Side-chain replacements in a minibinder against a TIGR02444 family protein

The target was a TIGR02444 family protein from Kordiimonas sediminis.

Target sequence: MKDAFLDAQDRFGMDINLALLFLYLDQHNKHLTGDTIKELYSLSHHWQSVHLAPLRQRRRSAQGTADYDDLKAQELRLEKQEQKALVAACKPCDGSGRLAAEYLKSLALPQTLQAKLLKLKSQD

Starting binder: SEEKLKKLIKKLIKAAAEDEEEEEEEVEEEIEEIKKNISLETLVKIFNKVSDELKDMSEKYAKAIQLLFMFLIKKFISKQ

Predicted complex (target, then binder):
Amino acid sequence: MKDAFLDAQDRFGMDINLALLFLYLDQHNKHLTGDTIKELYSLSHHWQSVHLAPLRQRRRSAQGTADYDDLKAQELRLEKQEQKALVAACKPCDGSGRLAAEYLKSLALPQTLQAKLLKLKSQD
Amino acid sequence: SEEKLKKLIKKLIKAAAEDEEEEEEEVEEEIEEIKKNISLETLVKIFNKVSDELKDMSEKYAKAIQLLFMFLIKKFISKQ
Repeated sequence: MKDAFLDAQDRFGMDINLALLFLYLDQHNKHLTGDTIKELYSLSHHWQSVHLAPLRQRRRSAQGTADYDDLKAQELRLEKQEQKALVAACKPCDGSGRLAAEYLKSLALPQTLQAKLLKLKSQD
Repeated sequence: SEEKLKKLIKKLIKAAAEDEEEEEEEVEEEIEEIKKNISLETLVKIFNKVSDELKDMSEKYAKAIQLLFMFLIKKFISKQ
């Protein structure tokens, strides 16, 4: 399961934070307006391109060095900040939705990878 | 140990919903030790059971549950 999330992030540019938000909302029968979805996509792109992708590259380049653990901690702090921003922009209403499935489809993930990730919402 | 994790997740959600920052951090550290011996699937299963019990208590609880779902699972994935 966690390898599927990392594969989607590293090979297909998936924002794990946005995927988790959408999986959570789908699991709890919440839906979002089209405008909110567009805002979340934009916010995700901003956080990933400006903050997280550059820091991840620094962290991977530092693997095996004394700096690795500090860079990993910085990355986690930025992830938490993005999560707060996504939740603050999120205005859910009741309704069935396929927020996660549509997001994964928009990234053109292989269907086997999509199916693996979508299994998280059916864990009971 | 699954019962211990369930109790700790309930405590964490309550601390987060009630803005008990010091208790939230303490409980989070205890959960991190237990996470070393469980799968991601088990963490999600137990979190979902607890969230179903607590999600309707208030808007503060609903938001705390949502944020903690994202944070705990992302932290588990990023432990690599």

All structures and binding changes came from a structure prediction model, and none was measured.

The first candidate made the replacements S51F and F69L in the starting binder, the initial template. In helix 3, S51 had grazed target H28, while in helix 4, F69 had rested against target L20 and Y24. The pair left a far weaker predicted binder. F51 reached target Y24 and H28, L69 traded target Y24 for L21, and the binder shifted, losing contacts at its own L40 and V44. Either change in bulk could have unseated it.

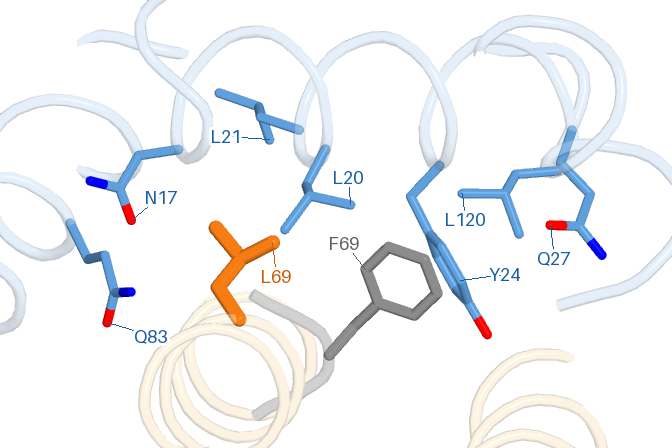
F69L is shown near target L20, L21 and Y24, with the old side chain gray, the new one orange and target residues blue. Each close-up shows one of several predicted models, with close polar atoms joined by dashes; the discussion ignores those that don't recur across predictions.

The next candidate combined L40E and Q80Y. L40, in helix 3, had touched target M1 and K2, and the terminal Q80 had touched target K2 and hydrogen-bonded through its backbone to target K72. What followed was a severe impairment of predicted binding. The binder could not be placed reliably, so no contacts explained the result, though charging a hydrophobic contact was a plausible cause.

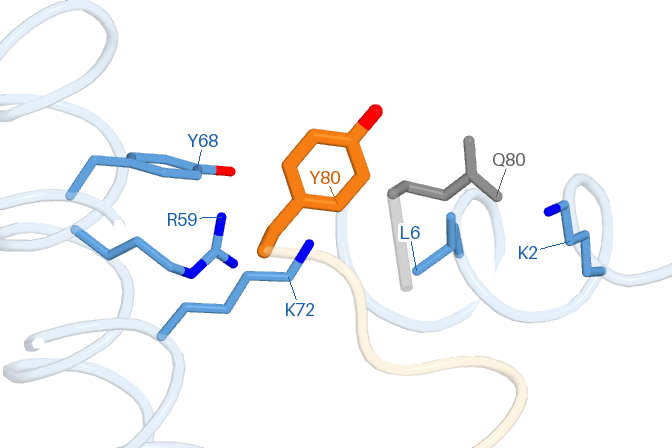
Q80Y is overlaid on the earlier design's pose, near target K2, Y68 and K72.

Q66T and S78A came next. Q66, in helix 4, had lain against target L21, Y24 and V87, and the backbone of S78, in the tail, had hydrogen-bonded to target K72. With both in the sequence, expected affinity was about unchanged. T66 kept only target Y24 and A78 just brushed target K72. Gains elsewhere, including a hydrogen bond from binder S51 to target H28, may have offset the losses. The template was kept.

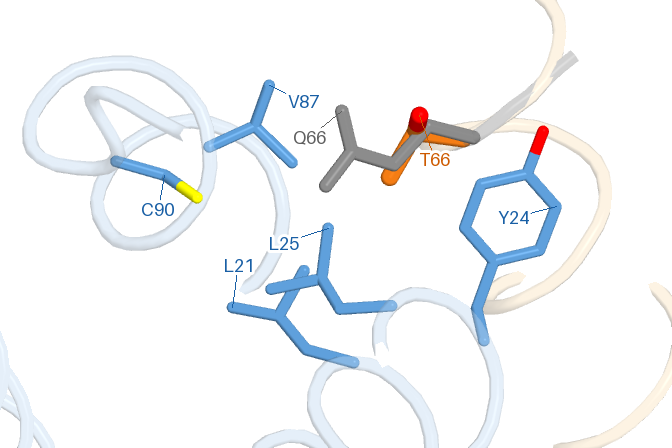
Q66T is shown with target L21, Y24 and V87.

F69Y and K74P both altered helix 4. F69 had contacted target L20 and Y24, while K74 had leaned on target I16 and formed a salt bridge with E79, close to the target's positive R56. Relative to the template, the pair sharply lowered computed affinity. No dependable binding arrangement emerged. Proline lacks the backbone hydrogen that a helix needs, making it the likelier cause, but the tyrosine was not tested separately.

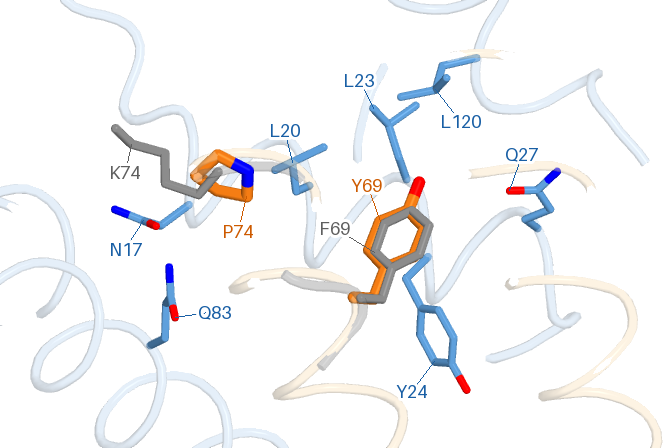
K74P and F69Y are shown with target L20, Y24 and Q83.

Another candidate paired K74R with S78Q, replacing the lysine by target I16 and E79 and the serine bonded to target K72. It was a stronger predicted hit than the template. R74 kept the lysine's contacts and added a hydrogen bond to target Q9, while Q78 bonded to the backbone of target K72 and touched target L76. Arginine's broad charged group can serve several partners, and glutamine reaches farther than serine, so either could have helped. Both were carried forward in the new template.

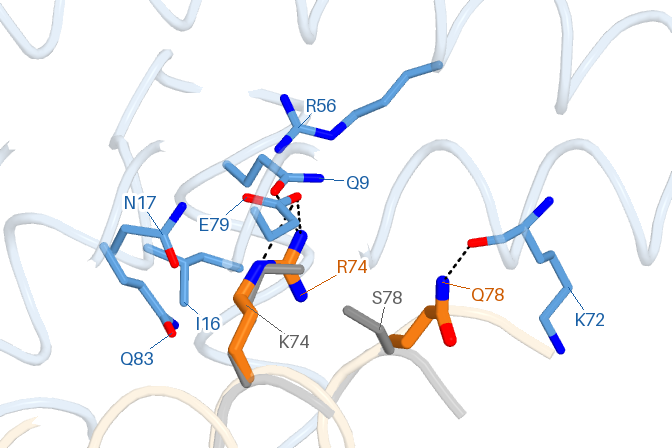
K74R and S78Q are shown with target Q9, I16, K72 and E79.

A62F and I77L were then made in helix 4. A62 had scarcely reached target Y24, and I77 had nestled against target F5, L6 and I16. These replacements left a weaker modelled binder. F62 met target Y24 and K30, whereas L77 lay against target K2 and F5, giving up L6 and I16. Lost hydrophobic contact may have outweighed the gains from the ring.

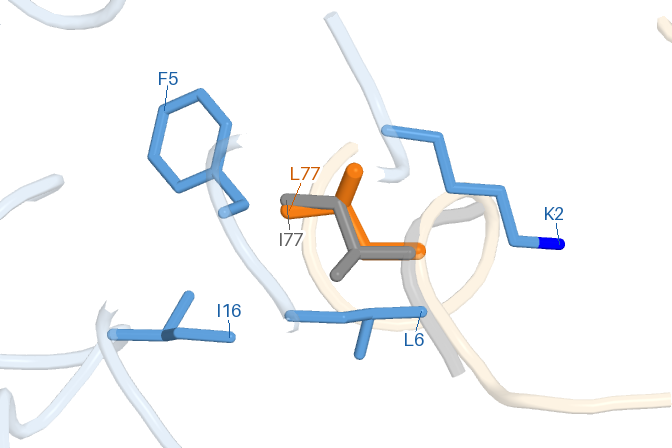
I77L is shown with target K2, F5, L6 and I16.

A62F was also tried with I65S. The alanine had grazed target Y24, and the isoleucine had pressed against the same ring. The predicted consequence was enhanced binding. F62 spread across target Y24, L25, H28 and K30, S65 hydrogen-bonded to that tyrosine, and binder F47 reached it too. The smaller serine perhaps let the aromatic rings settle around it, although neither replacement was tested alone. This candidate became the template.

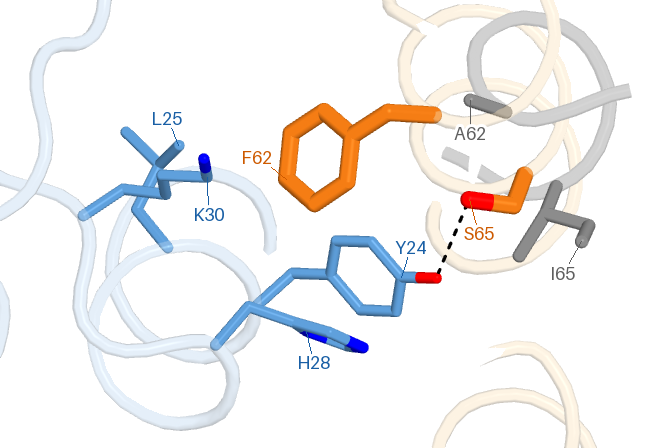
A62F and I65S are shown with target Y24, L25, H28 and K30.

The following candidate joined Q66T to I77L. Q66 had been touching target Y24 and V87, and I77 target F5, L6 and I16. Once both were in place, computed affinity stayed about level, and neither was adopted. T66 lost target V87, and L77 again exchanged target L6 and I16 for K2. New contacts, such as binder M70 with target N17, may have compensated. Leucine at 77 was thus tolerable in this setting.

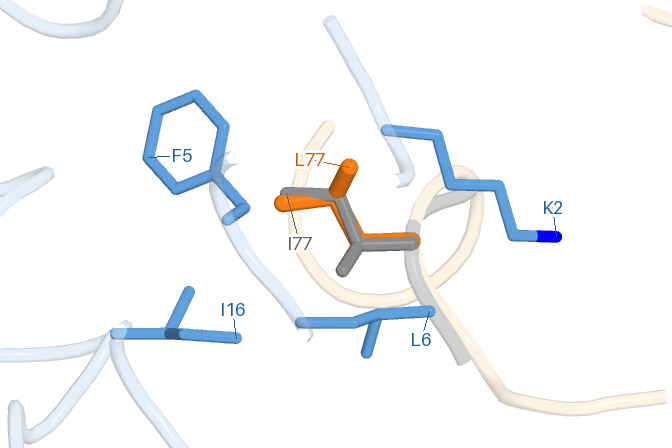
I77L is shown beside target K2, F5, L6 and I16.

Q66T was next combined with F71L. Q66 had contacted target Y24 and V87, while F71, in helix 4, had covered target L76 and K80 and bonded through its backbone to target Q83. The pair held predicted affinity near the baseline of the template, which was retained. T66 kept target Y24, and L71 kept only target K80. A fairly large hydrophobic side chain apparently sufficed at 71 here.

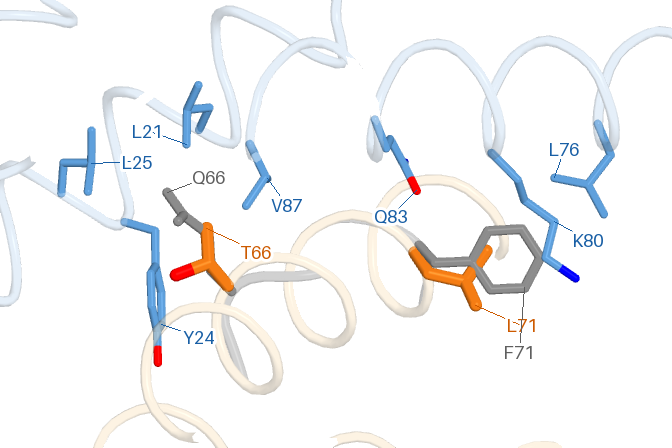
Q66T and F71L are shown with target Y24, L76, K80 and V87.

K75M and I77L changed the end of helix 4, where K75 had rested on target L76 and I77 on target F5, L6 and I16. This candidate was a much weaker predicted hit than the template. M75 still touched target L76, and L77 met target K2, F5 and I16. Binder helix 3 gained contact with target Q123, while its L40 and E41 lost target K2 and M1, respectively. These modest changes did not readily explain so large a drop.

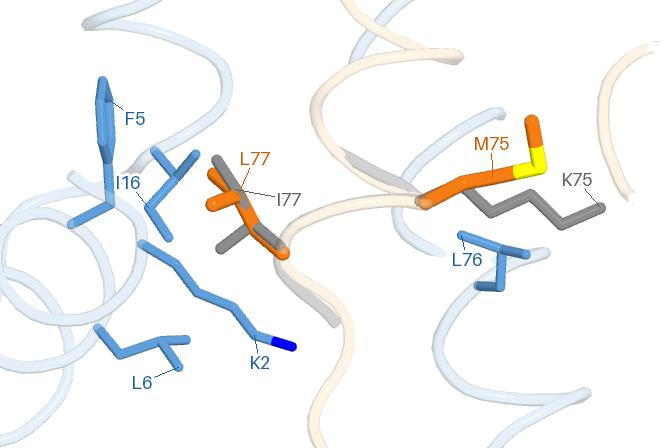
I77L and K75M are shown with target F5, L6, I16 and L76.

L67K and Q80N followed. L67, in helix 4, had lain across target Q83, K84 and V87, and the backbone of Q80 had bonded to target Y68. The replacements left the binder weaker in the prediction. N80 preserved the backbone bond, but K67 only skimmed the leucine's partners. Lysine probably suited this patch poorly, bringing a positive charge beside the target's hydrophobic V87 and positive K84.

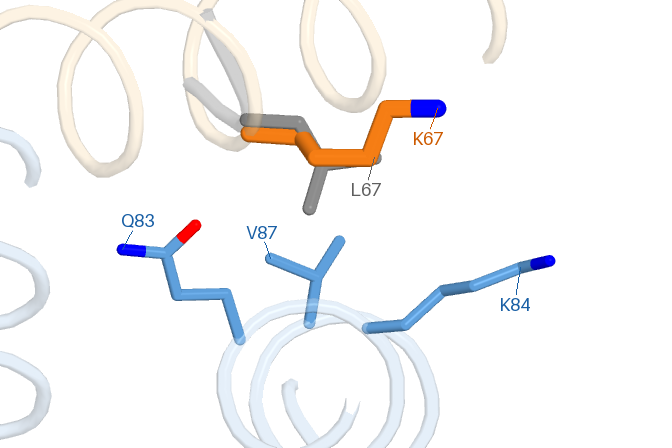
L67K is shown with target Q83, K84 and V87.

The binder was then changed by E41Y and Q78R. E41, in helix 3, had touched target M1, and Q78 had contacted target K72 and L76, bonding to the lysine's backbone. Modelled binding was impaired. Y41 met target Q123 instead of M1. R78 retained the glutamine's contacts but put a positive charge near target K72, so repulsion or the altered helix 3 contacts could have been responsible.

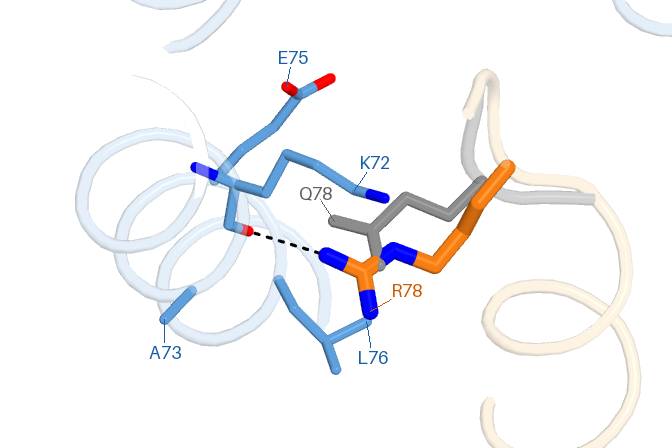
Q78R is shown with target K72, E75 and L76.

F62Y and Q78Y introduced tyrosines where F62 had spanned target Y24, L25, H28 and K30 and Q78 had engaged target K72 and L76. With these in the sequence, expected affinity was lower. Y62 lost target L25. Y78 reached target R59 and hydrogen-bonded to target E75 and E79, but gave up the bond to the backbone of target K72. Binder F47, M70 and F71 also lost contacts, suggesting that the new polar bonds did not repay the disturbed packing.

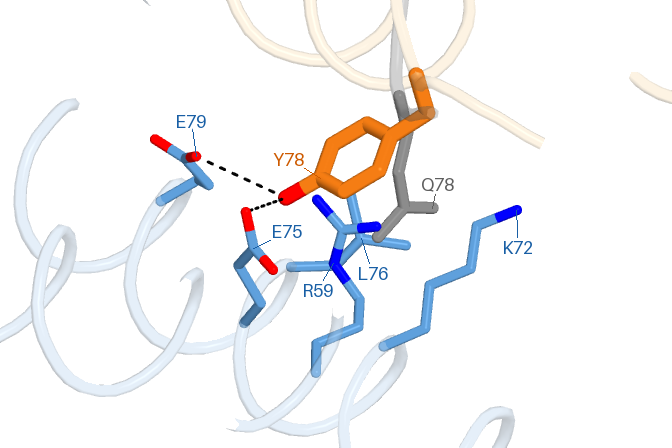
Q78Y is shown with target R59, K72, E75, L76 and E79.

Another candidate carried L67N and K79M. L67 had contacted target Q83, K84 and V87. In the tail, K79 had touched target L6, formed a salt bridge with target D10 near the positive R60, and bonded through its backbone to target K72. Against the template, the pair lowered predicted affinity. N67 kept only target V87, and M79 lay against target R59 and K72. Both the reduced packing and the missing salt bridge were plausible costs.

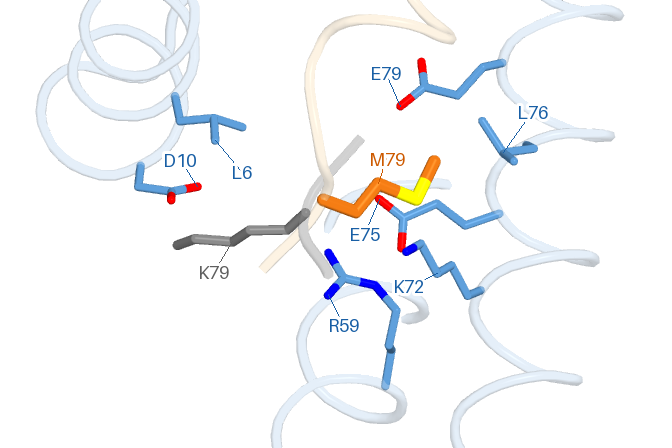
K79M is shown with target L6, D10, R59 and K72.

R74S was paired with I77Y. R74 had engaged target Q9, I16 and E79, and I77 had sat against target F5, L6 and I16. The result was a weaker computed hit than the template. Y77 kept the isoleucine's partners, whereas S74 exchanged the arginine's for a hydrogen bond to target Q83. Serine, short and uncharged, could not form the salt bridge, which seemed the likelier source of the decline.

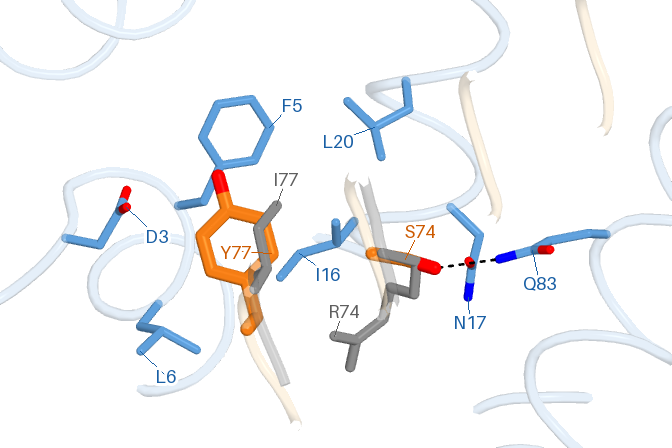
R74S and I77Y are shown with target F5, L6, I16 and Q83.

N48H and D52Y altered helix 3, where N48 had rested against target Q27 and D52 had brushed it. They left an about equally good predicted binder and were not adopted. H48 kept target Q27 and bonded to the backbone of target L120, while Y52 found no lasting partner. These positions probably lay at the tolerant edge of the interface.

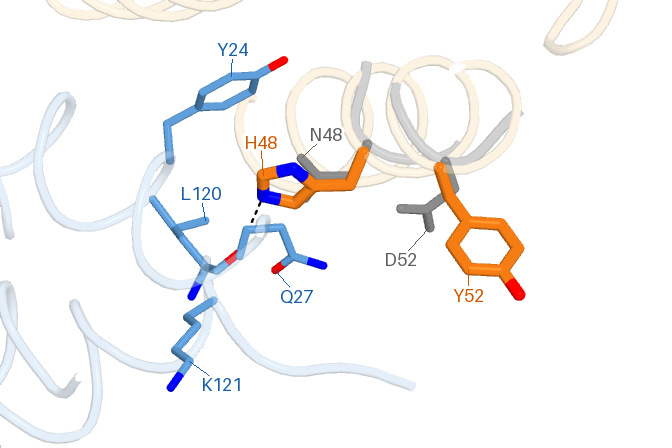
N48H and D52Y are shown with target Q27 and L120.

M57E and F71Q were made together. M57, in a loop, had lightly touched target Y24 and H28, and F71 had engaged target L76, K80 and Q83. What followed was impaired binding in the model. E57 had no consistent contact, and Q71 merely grazed target Q83. Binder S65 lost its bond to target Y24, and binder M70 lost target L20 and V87. A polar residue at 71 may have loosened the helix's hydrophobic face.

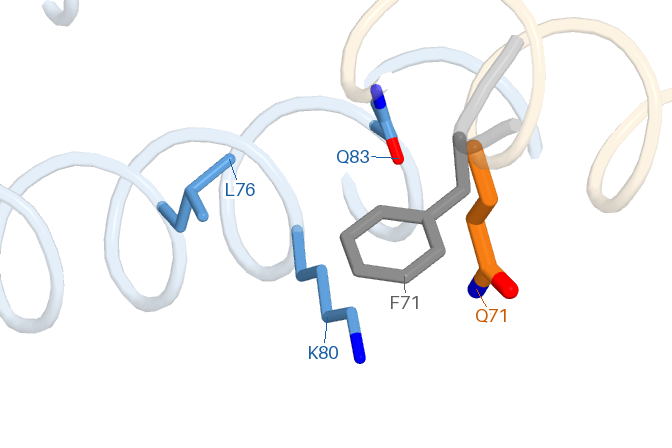
F71Q is shown with target L76, K80 and Q83.

F69L and F71V replaced the rings that had lain against target L20 and Y24 and target L76 and K80, respectively. Once both were in the sequence, predicted affinity was far lower. L69 kept only target Y24 and V71 only target K80, and binder L40, F47 and S51 lost contacts too. The smaller side chains probably underfilled the interface.

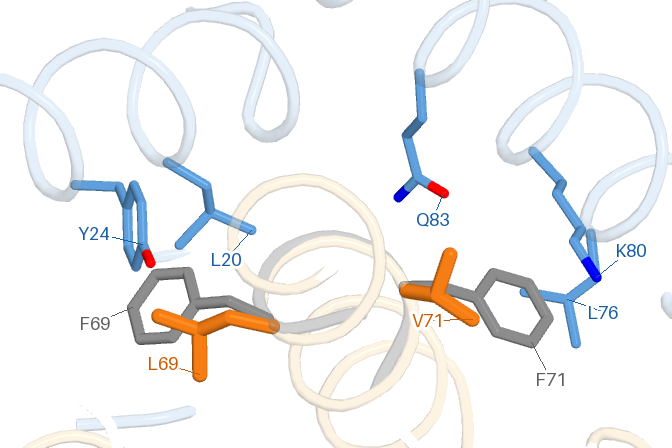
F71V and F69L are shown with target L20, Y24, L76 and K80.

The best design overall carried A62F, I65S, K74R and S78Q. Its interface was confidently modelled, and it was predicted to bind far better than the starting binder.

Final binder: SEEKLKKLIKKLIKAAAEDEEEEEEEVEEEIEEIKKNISLETLVKIFNKVSDELKDMSEKYFKASQLLFMFLIRKFIQKQ

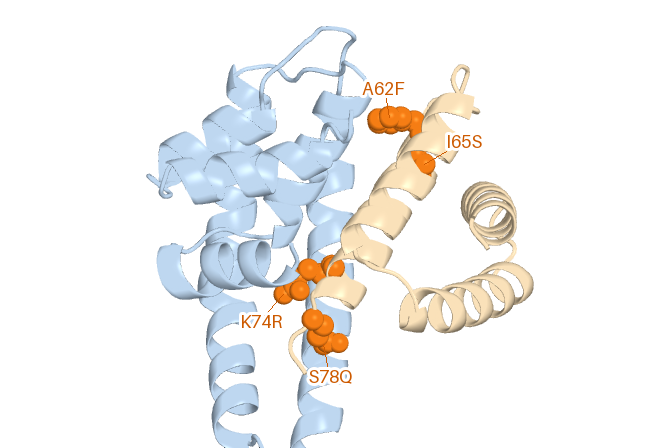
The whole final complex is shown with the target pale blue, the binder pale orange and side chains that differ from the start as orange spheres.

Against this target, the predictions favored a hydrophobic face on helix 4, with binder L67, F69, M70, F71, I73 and I77 covering a surface that included target F5, I16, L20, Y24, L76 and V87. Binder L40 and V44 supported it from helix 3. Around target Y24, they favored phenylalanine at 62 together with a small hydrogen-bonding serine at 65. Toward the tail, they favored arginine at 74 for target Q9 and E79, neutral glutamine at 78 beside target K72, and lysine at 79 for target D10.

Because replacements came in pairs, the cautions for single binder positions remained inferences. The predictions disfavored candidates with leucine at 69, proline or serine at 74, a negative charge at 40, polar residues at 67 or 71, valine at 71, or arginine or tyrosine at 78. Threonine at 66 and leucine at 71 were tolerated, while leucine at 77 was tolerated in only one pairing, leaving isoleucine the safer choice. Extra hydrogen bonds brought no predicted gain where the central hydrophobic packing was given up.